The target is an AtuA-like ferredoxin-fold domain-containing protein from Burkholderiaceae.

Target sequence: MEHPLTLKDIALARSGDKGDKVNIGLFAKDAPAFETIRSKVTTTTLKRHFELMPWTDIEVYEVGNIMALNIILSGALPGGGPQSLRVDNLAKTMASALLRMRIS

Starting minibinder sequence: MSALLQSLQRLMFFFGFADDERGRSVYRRASRLYEEYGRRSAPADADALADELVAILRELLRSDDEDHREIARVLFRQAGLSDRYDEYMRRLNQ

Here is the predicted structure of the unmutated complex.
């Protein structure tokens, strides 16, 4: 039996911060992958997936011309910009955590 | 042609928040190429842009960051450059 599919199988993700927000760019590897992502990655599923992390709101924006989503977690970095390497580790963790979301 | 320009946009989006020198360099190069070739349609311009894009993607394939290597592999395929990728990989095995 194969492992269940996750976003990592069909997409790449990069995250960064601006103020107290985290941005995650989620990139489909091809057009069929993008259709799956559009259907499965929503504010509802993201709030469930990140339920134990600090955020006050989650927004999803389509960037269809490049088969990507722009995901914004507000309130994820209290106090704003990075003063230490801890913020950099959190940003990498967020993208990796997103990619573990199951899609099957 | 359109696939080459879209690949530049994907690089710009992927590296838009880069805080390392390689990522910022890729962003600036992709942005410059997009502006330079964005309104061109001649076949020779497509060949020239493809050469420039391949140069960027090869640099990413040599990165210590697996995400850099993976986005490069994806873009070789999406840009219609799989033959260039296969040739490069064959050379590395020699």

All structures and outcomes here are computed predictions, plausible but not confirmed by measurement.

## Variant 1: F13D

Q: What happens when the binder's first helix takes the substitution F13D?

A: It is predicted to weaken binding, so the starting design remains the baseline. Binder Phe13 rests against target Gly25, Phe27, Ile66 and Ala68, whereas the aspartate variant cannot be placed reliably. A short, charged side chain probably suits this nonpolar patch poorly.

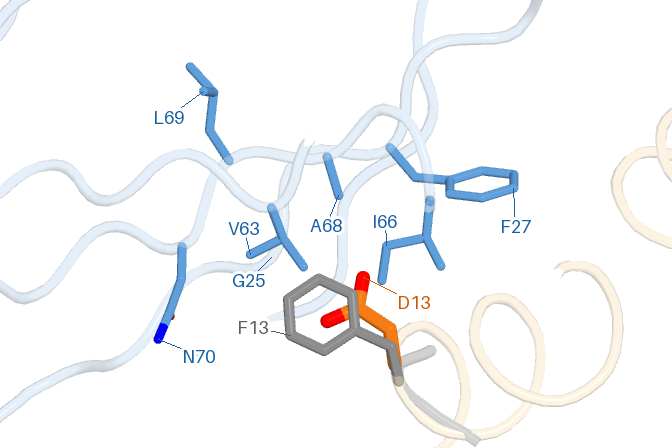
F13D near target Phe27, Ile66 and Ala68, with the old side chain gray, the new one orange and target residues blue. Here and below, any dashes link polar atoms that lie close in one sampled model; the discussion ignores those that don't recur across predictions.

## Variant 2: E70H

Q: How does E70H, in the binder's fourth helix, fare?

A: It comes out behind in the prediction and is dropped. Binder Glu70 lies against target Leu12 and forms a salt bridge with target Lys29. Histidine touches both but, being mostly neutral, gives up the charge pairing. That loss may outweigh the new contacts of binder Phe17 with target Arg14 and Gly25.

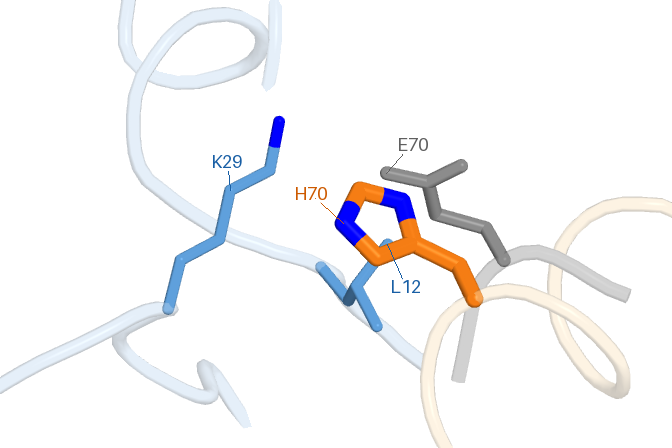
E70H beside target Leu12 and Lys29.

## Variant 3: H68N

Q: What does H68N do in the same binder helix?

A: This substitution is predicted to strengthen binding and enters the baseline. Binder His68 only grazes target Arg14, while Asn68 hydrogen-bonds to it. An amide oxygen is a good acceptor for arginine, which may explain the gain even though binder Asp67 loses its salt bridge to that residue.

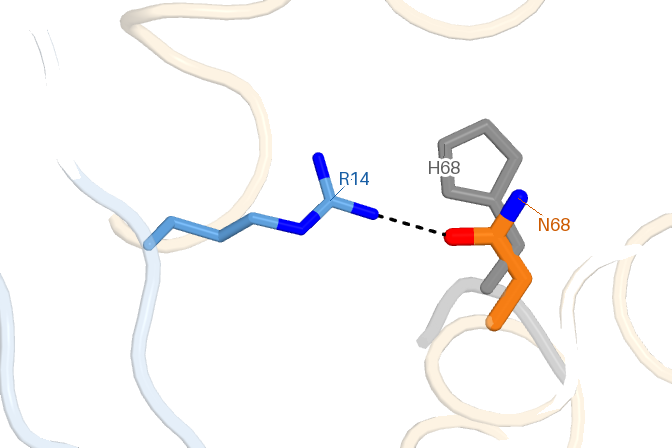
H68N beside target Arg14.

## Variant 4: F17W

Q: F17W enlarges an aromatic side chain in a binder loop. What follows?

A: The variant underperforms in silico, and Phe17 stays. The phenylalanine contacts target Ser15 and Asn23, while tryptophan contacts target Gly16 and Asn23. The larger ring may fit less comfortably, but this small shift does not clearly explain the result.

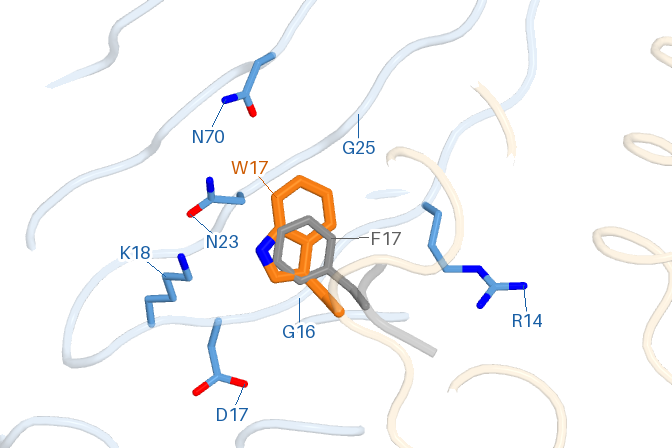
F17W near target Arg14, Gly16 and Asn23.

## Variant 5: I71D and Q78M

Q: What is the effect of pairing I71D with Q78M in the binder's fourth helix?

A: The pair is predicted to destabilize the complex, and neither is kept. Binder Ile71 covers target Leu12 and Phe27; aspartate trades this for a salt bridge with target Arg14. Binder Gln78 hydrogen-bonds to the backbone of target Lys29, whereas methionine only brushes target Ala28, Lys29 and Met67. Binder Phe15 gains contact with target Arg14. The lost nonpolar cover, the lost hydrogen bond or both could be responsible.

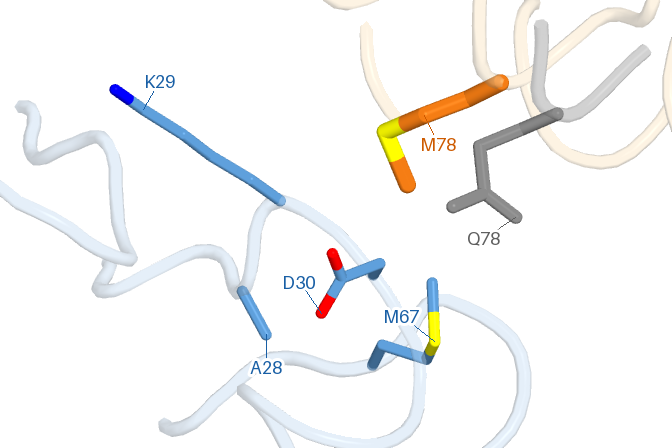
Q78M near target Ala28, Lys29 and Met67.

## Variant 6: E70R

Q: How does a charge reversal, E70R, play out in the binder's fourth helix?

A: The result is expected to be a weaker binder, so Glu70 remains. Arginine keeps contact with target Leu12 and hydrogen-bonds to the backbone of target Ala11, but forfeits the salt bridge with target Lys29. Binder Ile71 also loses target Phe27. Together with E70H, this suggests that an acid suits the position.

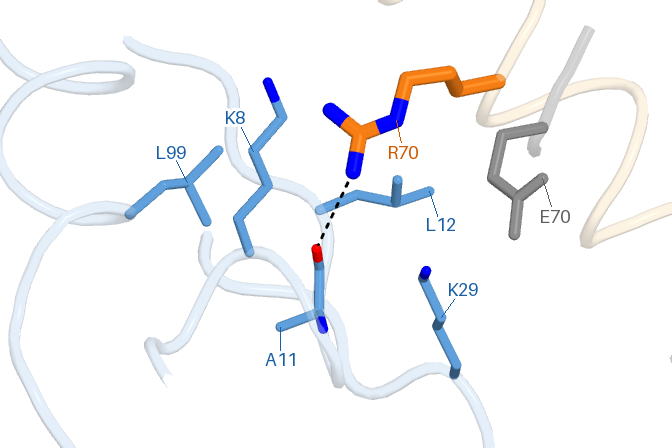
E70R near target Ala11, Leu12 and Lys29.

## Variant 7: F13I

Q: What if F13I exchanges one hydrophobic residue for another in the binder's first helix?

A: The variant comes out behind in the prediction and is set aside. In this baseline, binder Phe13 reaches target Gly25, Ile66 and Ala68, of which isoleucine retains only Ile66. The shorter, beta-branched side chain apparently cannot span the patch.

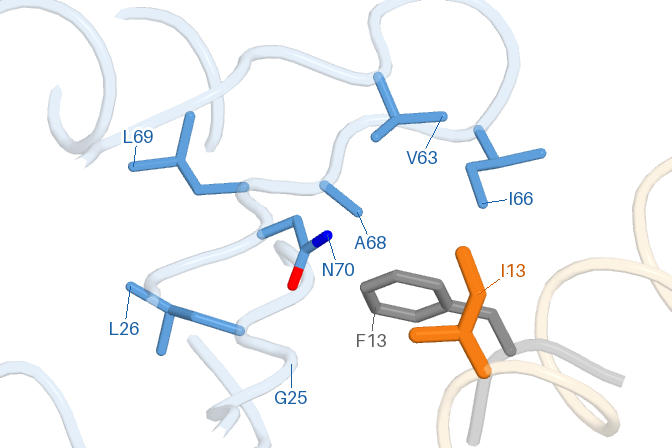
F13I near target Gly25, Ile66 and Ala68.

## Variant 8: F14E and E70I

Q: How does the binder respond to F14E in its first helix with E70I in its fourth?

A: Binding is predicted to weaken greatly, and both are discarded. In the baseline, binder Phe14 sits against target Leu12 and Arg14, and binder Glu70 touches target Leu12 and pairs with target Lys29. The variant has no dependable bound arrangement. Placing a charge beside a leucine while removing a salt bridge is plausibly costly, though the effects cannot be separated.

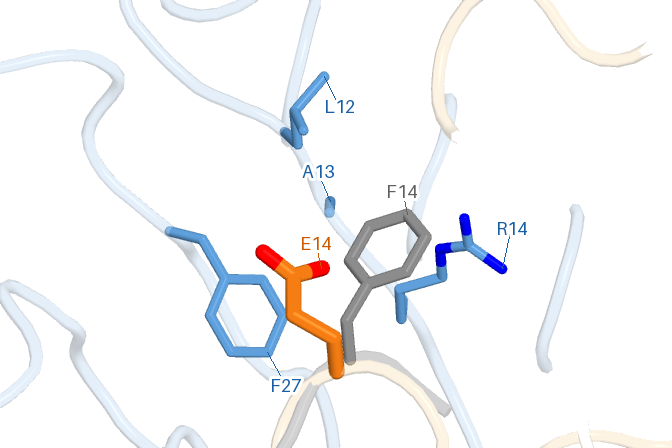
F14E near target Leu12, Arg14 and Phe27.

## Variant 9: V26I

Q: What comes of V26I in the binder's second helix?

A: Predicted binding is essentially unchanged, and the baseline keeps Val26. Neither side chain makes lasting contact with the target, so the extra carbon presumably adds nothing to the interface.

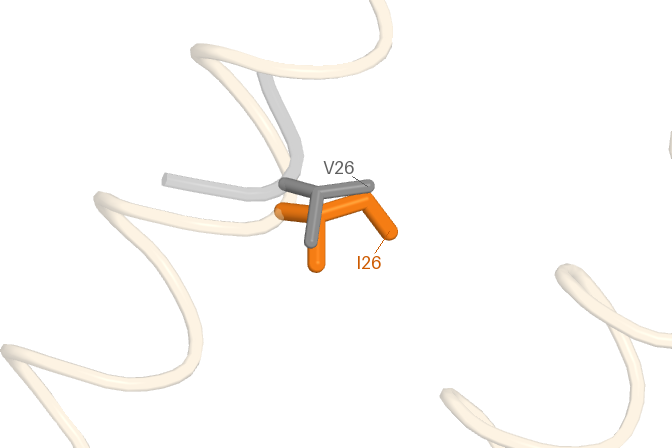
V26I, with no target residue close enough to be drawn.

## Variant 10: R10H

Q: Where does R10H, in the binder's first helix, leave the design?

A: It underperforms the baseline in silico and is not adopted. Binder Arg10 lies along target Phe27 and Ile66 and hydrogen-bonds to the latter's backbone. Histidine preserves the packing but not the bond, perhaps for lack of reach. The bond from binder Gln78 to the backbone of target Lys29 disappears too.

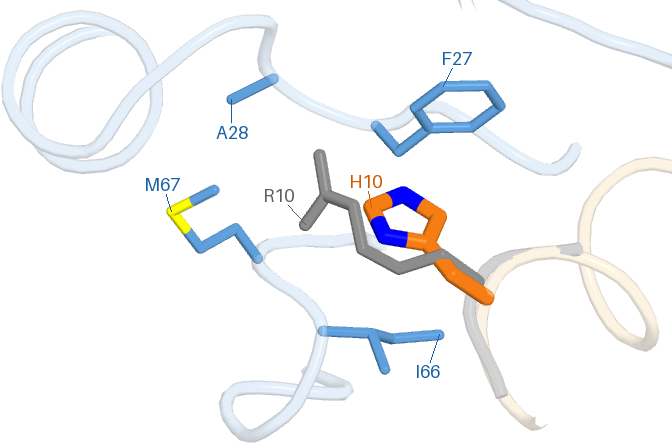
R10H near target Phe27, Ala28 and Ile66.

## Variant 11: D65R

Q: D65R reverses a charge in a binder loop. What is the outcome?

A: The variant comes out level in the prediction, and Asp65 stays. The aspartate only skims target Arg14, and arginine puts a like charge near it. Meanwhile binder Phe15 gains contact with that target residue and binder Asp67 regains its salt bridge to it, possibly offsetting the repulsion.

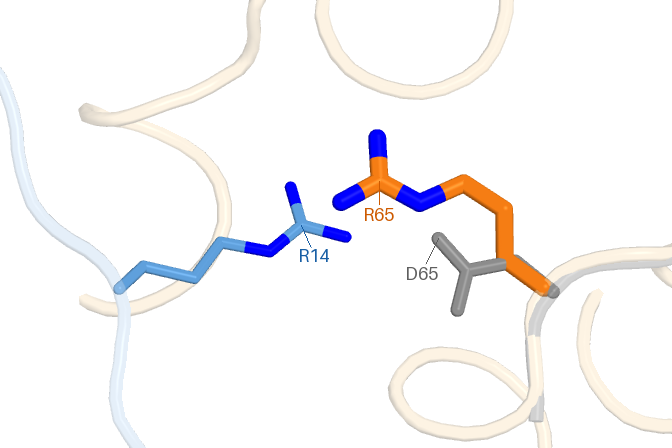
D65R beside target Arg14.

## Variant 12: R10Y

Q: What does R10Y do in the binder's first helix?

A: It is expected to bind about as well as the baseline, which keeps Arg10. Tyrosine maintains contact with target Phe27 and Ile66 and bonds to the target backbone at Ala28 instead of Ile66. Elsewhere, binder Asn68 loses its bond to target Arg14, and binder Ile71 loses target Phe27. The contrast with histidine suggests that a backbone hydrogen bond matters more here than positive charge.

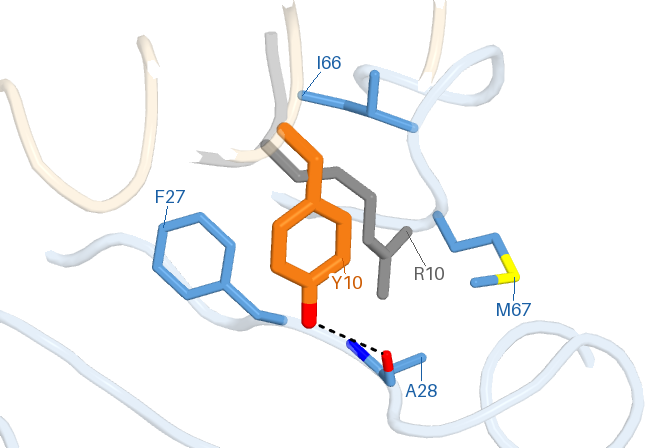
R10Y near target Phe27, Ala28 and Ile66.

## Variant 13: F17S and Q78N

Q: What happens with smaller binder side chains, F17S in a loop and Q78N in the fourth helix?

A: The pair makes little difference in silico and is not carried forward. Binder Phe17 leans on target Ser15 and Asn23, while serine makes only glancing contact with these and target Gly16. Asparagine preserves the bond that binder Gln78 makes to the backbone of target Lys29. The ring therefore seems dispensable, at least in this combination.

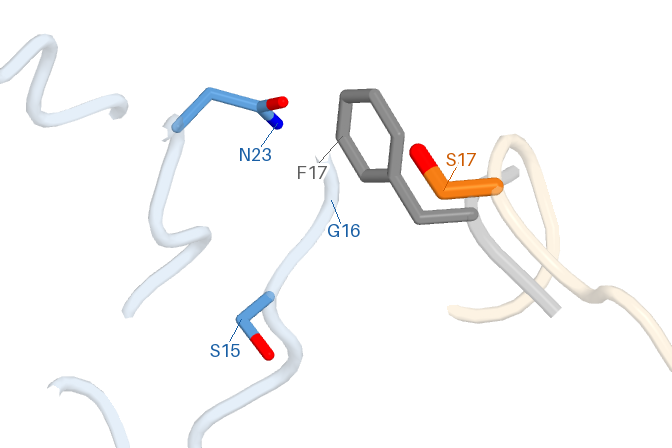
F17S near target Ser15, Gly16 and Asn23.

## Variant 14: I71M

Q: How does I71M, in the binder's fourth helix, compare with the baseline?

A: It is predicted to stabilize the complex and joins H68N in the baseline. Like isoleucine, methionine contacts target Leu12 and Phe27, and binder Asp67 now recovers its salt bridge with target Arg14. A flexible, unbranched chain may let the helix settle better over the same nonpolar surface.

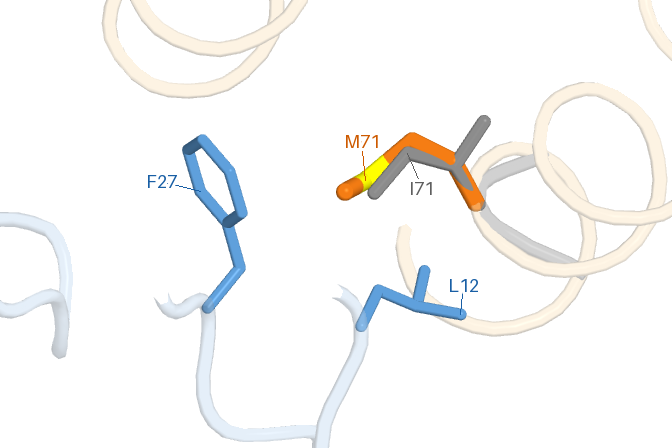
I71M beside target Leu12 and Phe27.

## Variant 15: Q6E and V74A

Q: What results from Q6E in the binder's first helix plus V74A in its fourth?

A: A weaker binder is expected, so the baseline stands. Binder position 6 only brushes target Asn65 and Ile66, whether glutamine or glutamate. Binder Val74 rests on target Lys29, which alanine scarcely reaches. Lost packing is a plausible cause, though the added charge cannot be excluded.

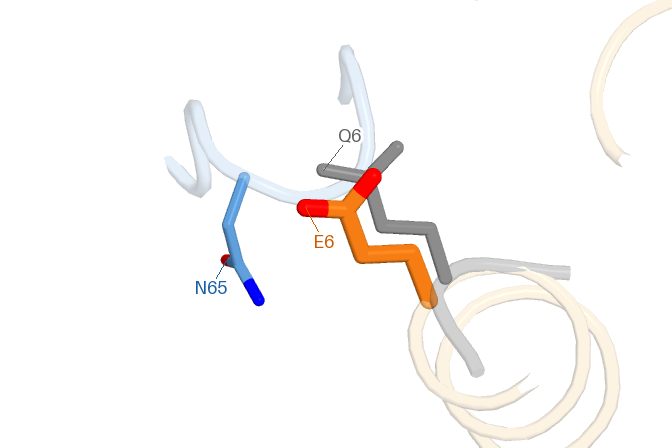
Q6E beside target Asn65.

## Variant 16: F13W and Q78Y

Q: How do F13W and Q78Y, in the binder's first and fourth helices, fare together?

A: They roughly tie with the baseline in the prediction and are not kept. Binder Phe13 here contacts target Gly25, Phe27, Ile66, Ala68 and Asn70; tryptophan gives up Gly25 and Ala68 and adds target Val63. Binder Tyr78 exchanges the backbone bond to target Lys29 for packing against target Met67. Binder Phe17 shifts from target Ile24 and Gly25 to Gly16, and binder Asp67 meets target Leu12. These gains and losses may cancel.

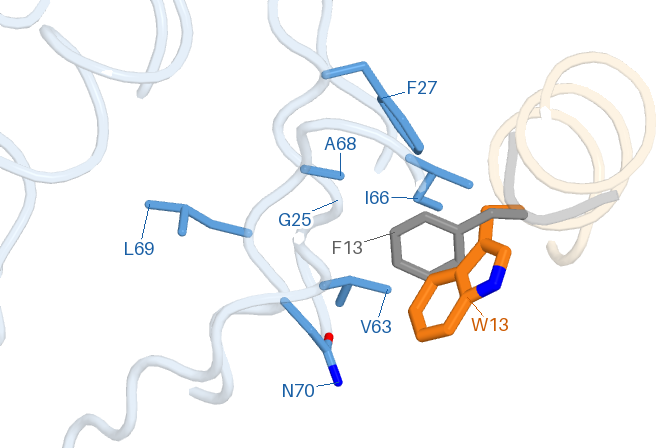
F13W near target Phe27, Val63, Ile66 and Asn70.

## Variant 17: F14E and V74E

Q: What if the binder takes F14E in its first helix and V74E in its fourth?

A: The variant falls far behind in the prediction and is rejected. Binder Phe14 covers target Leu12, Arg14 and Phe27, and binder Val74 meets target Lys29; with the glutamates, no trustworthy placement emerges. Nearby positive charges apparently do not make up for lost nonpolar packing. Both large setbacks share F14E, which implicates it without isolating it.

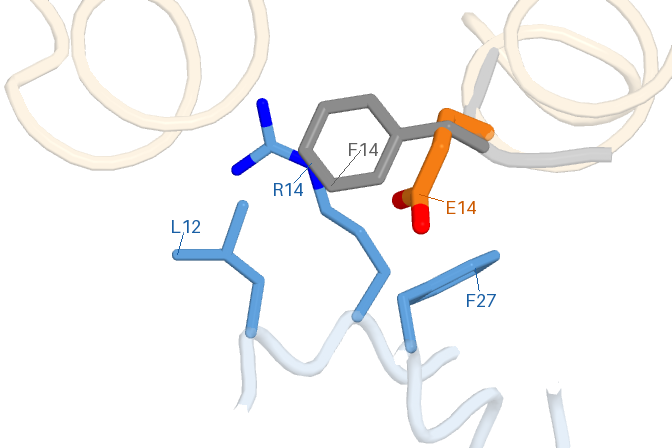
F14E, with the variant laid onto the baseline's pose, near target Leu12, Arg14 and Phe27.

## Variant 18: F13M and V74I

Q: What is the effect of F13M in the binder's first helix with V74I in its fourth?

A: The pair outperforms the baseline in silico, and both are kept. Binder Met13 retains phenylalanine's contacts with target Phe27, Ile66, Ala68 and Asn70, losing Gly25. Binder Ile74 keeps valine's contact with target Lys29 and extends to target Leu12. Binder Phe17 again moves from target Ile24 and Gly25 to Gly16, and binder Glu70 stops packing against target Lys29. Methionine's flexibility and isoleucine's added reach may both help, but neither can be credited alone.

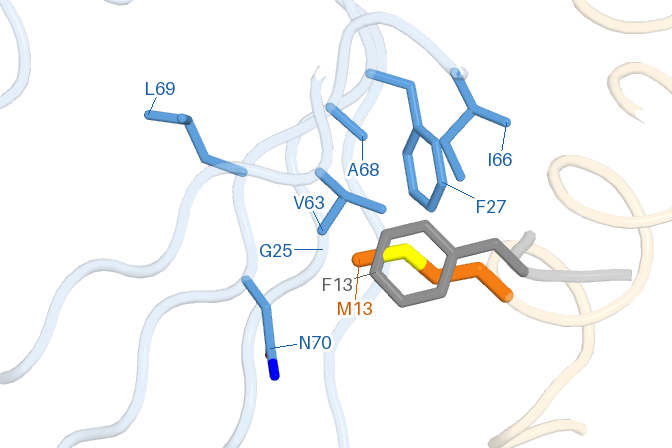
F13M near target Phe27, Ile66, Ala68 and Asn70.

## What the target wants

The best design carries F13M, H68N, I71M and V74I, and is predicted to bind far more strongly than the starting one.

Final sequence: MSALLQSLQRLMMFFGFADDERGRSVYRRASRLYEEYGRRSAPADADALADELVAILRELLRSDDEDNREMARILFRQAGLSDRYDEYMRRLNQ

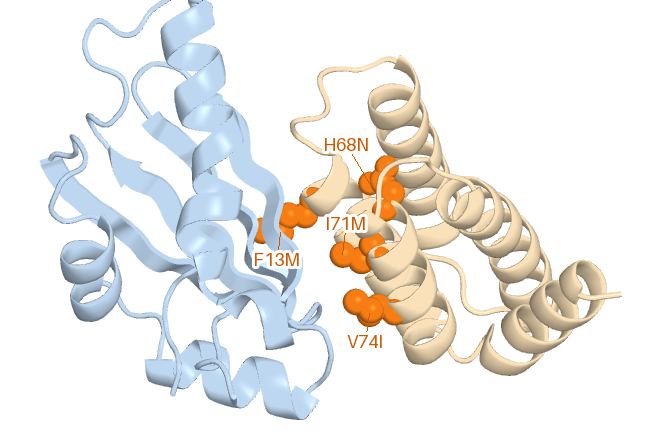
The final complex, with the target pale blue, the binder pale orange and side chains that differ from the start as orange spheres.

The predictions favor nonpolar cover over target Leu12 and Phe27, supplied by binder Phe14, Met71 and Ile74. Binder position 13 suits a hydrophobic side chain long enough to span the patch around target Ile66 and Ala68, such as methionine or phenylalanine.

Around this core, they favor hydrogen-bond donors that reach the target backbone: binder Arg10 to target Ala28 and Ile66, and binder Gln78 to target Lys29. Target Arg14 is met by an acceptor at binder Asn68 and by the acids of binder Asp65 and Asp67, though Asp65 appears replaceable. At binder position 70, glutamate is preferred to histidine or arginine, even though its salt bridge is absent from the final model.

The predictions argue against acids at binder position 13 and, on the evidence of paired substitutions, at 14, 71 and possibly 74. They also disfavor isoleucine at binder position 13, histidine at 10 and tryptophan at 17.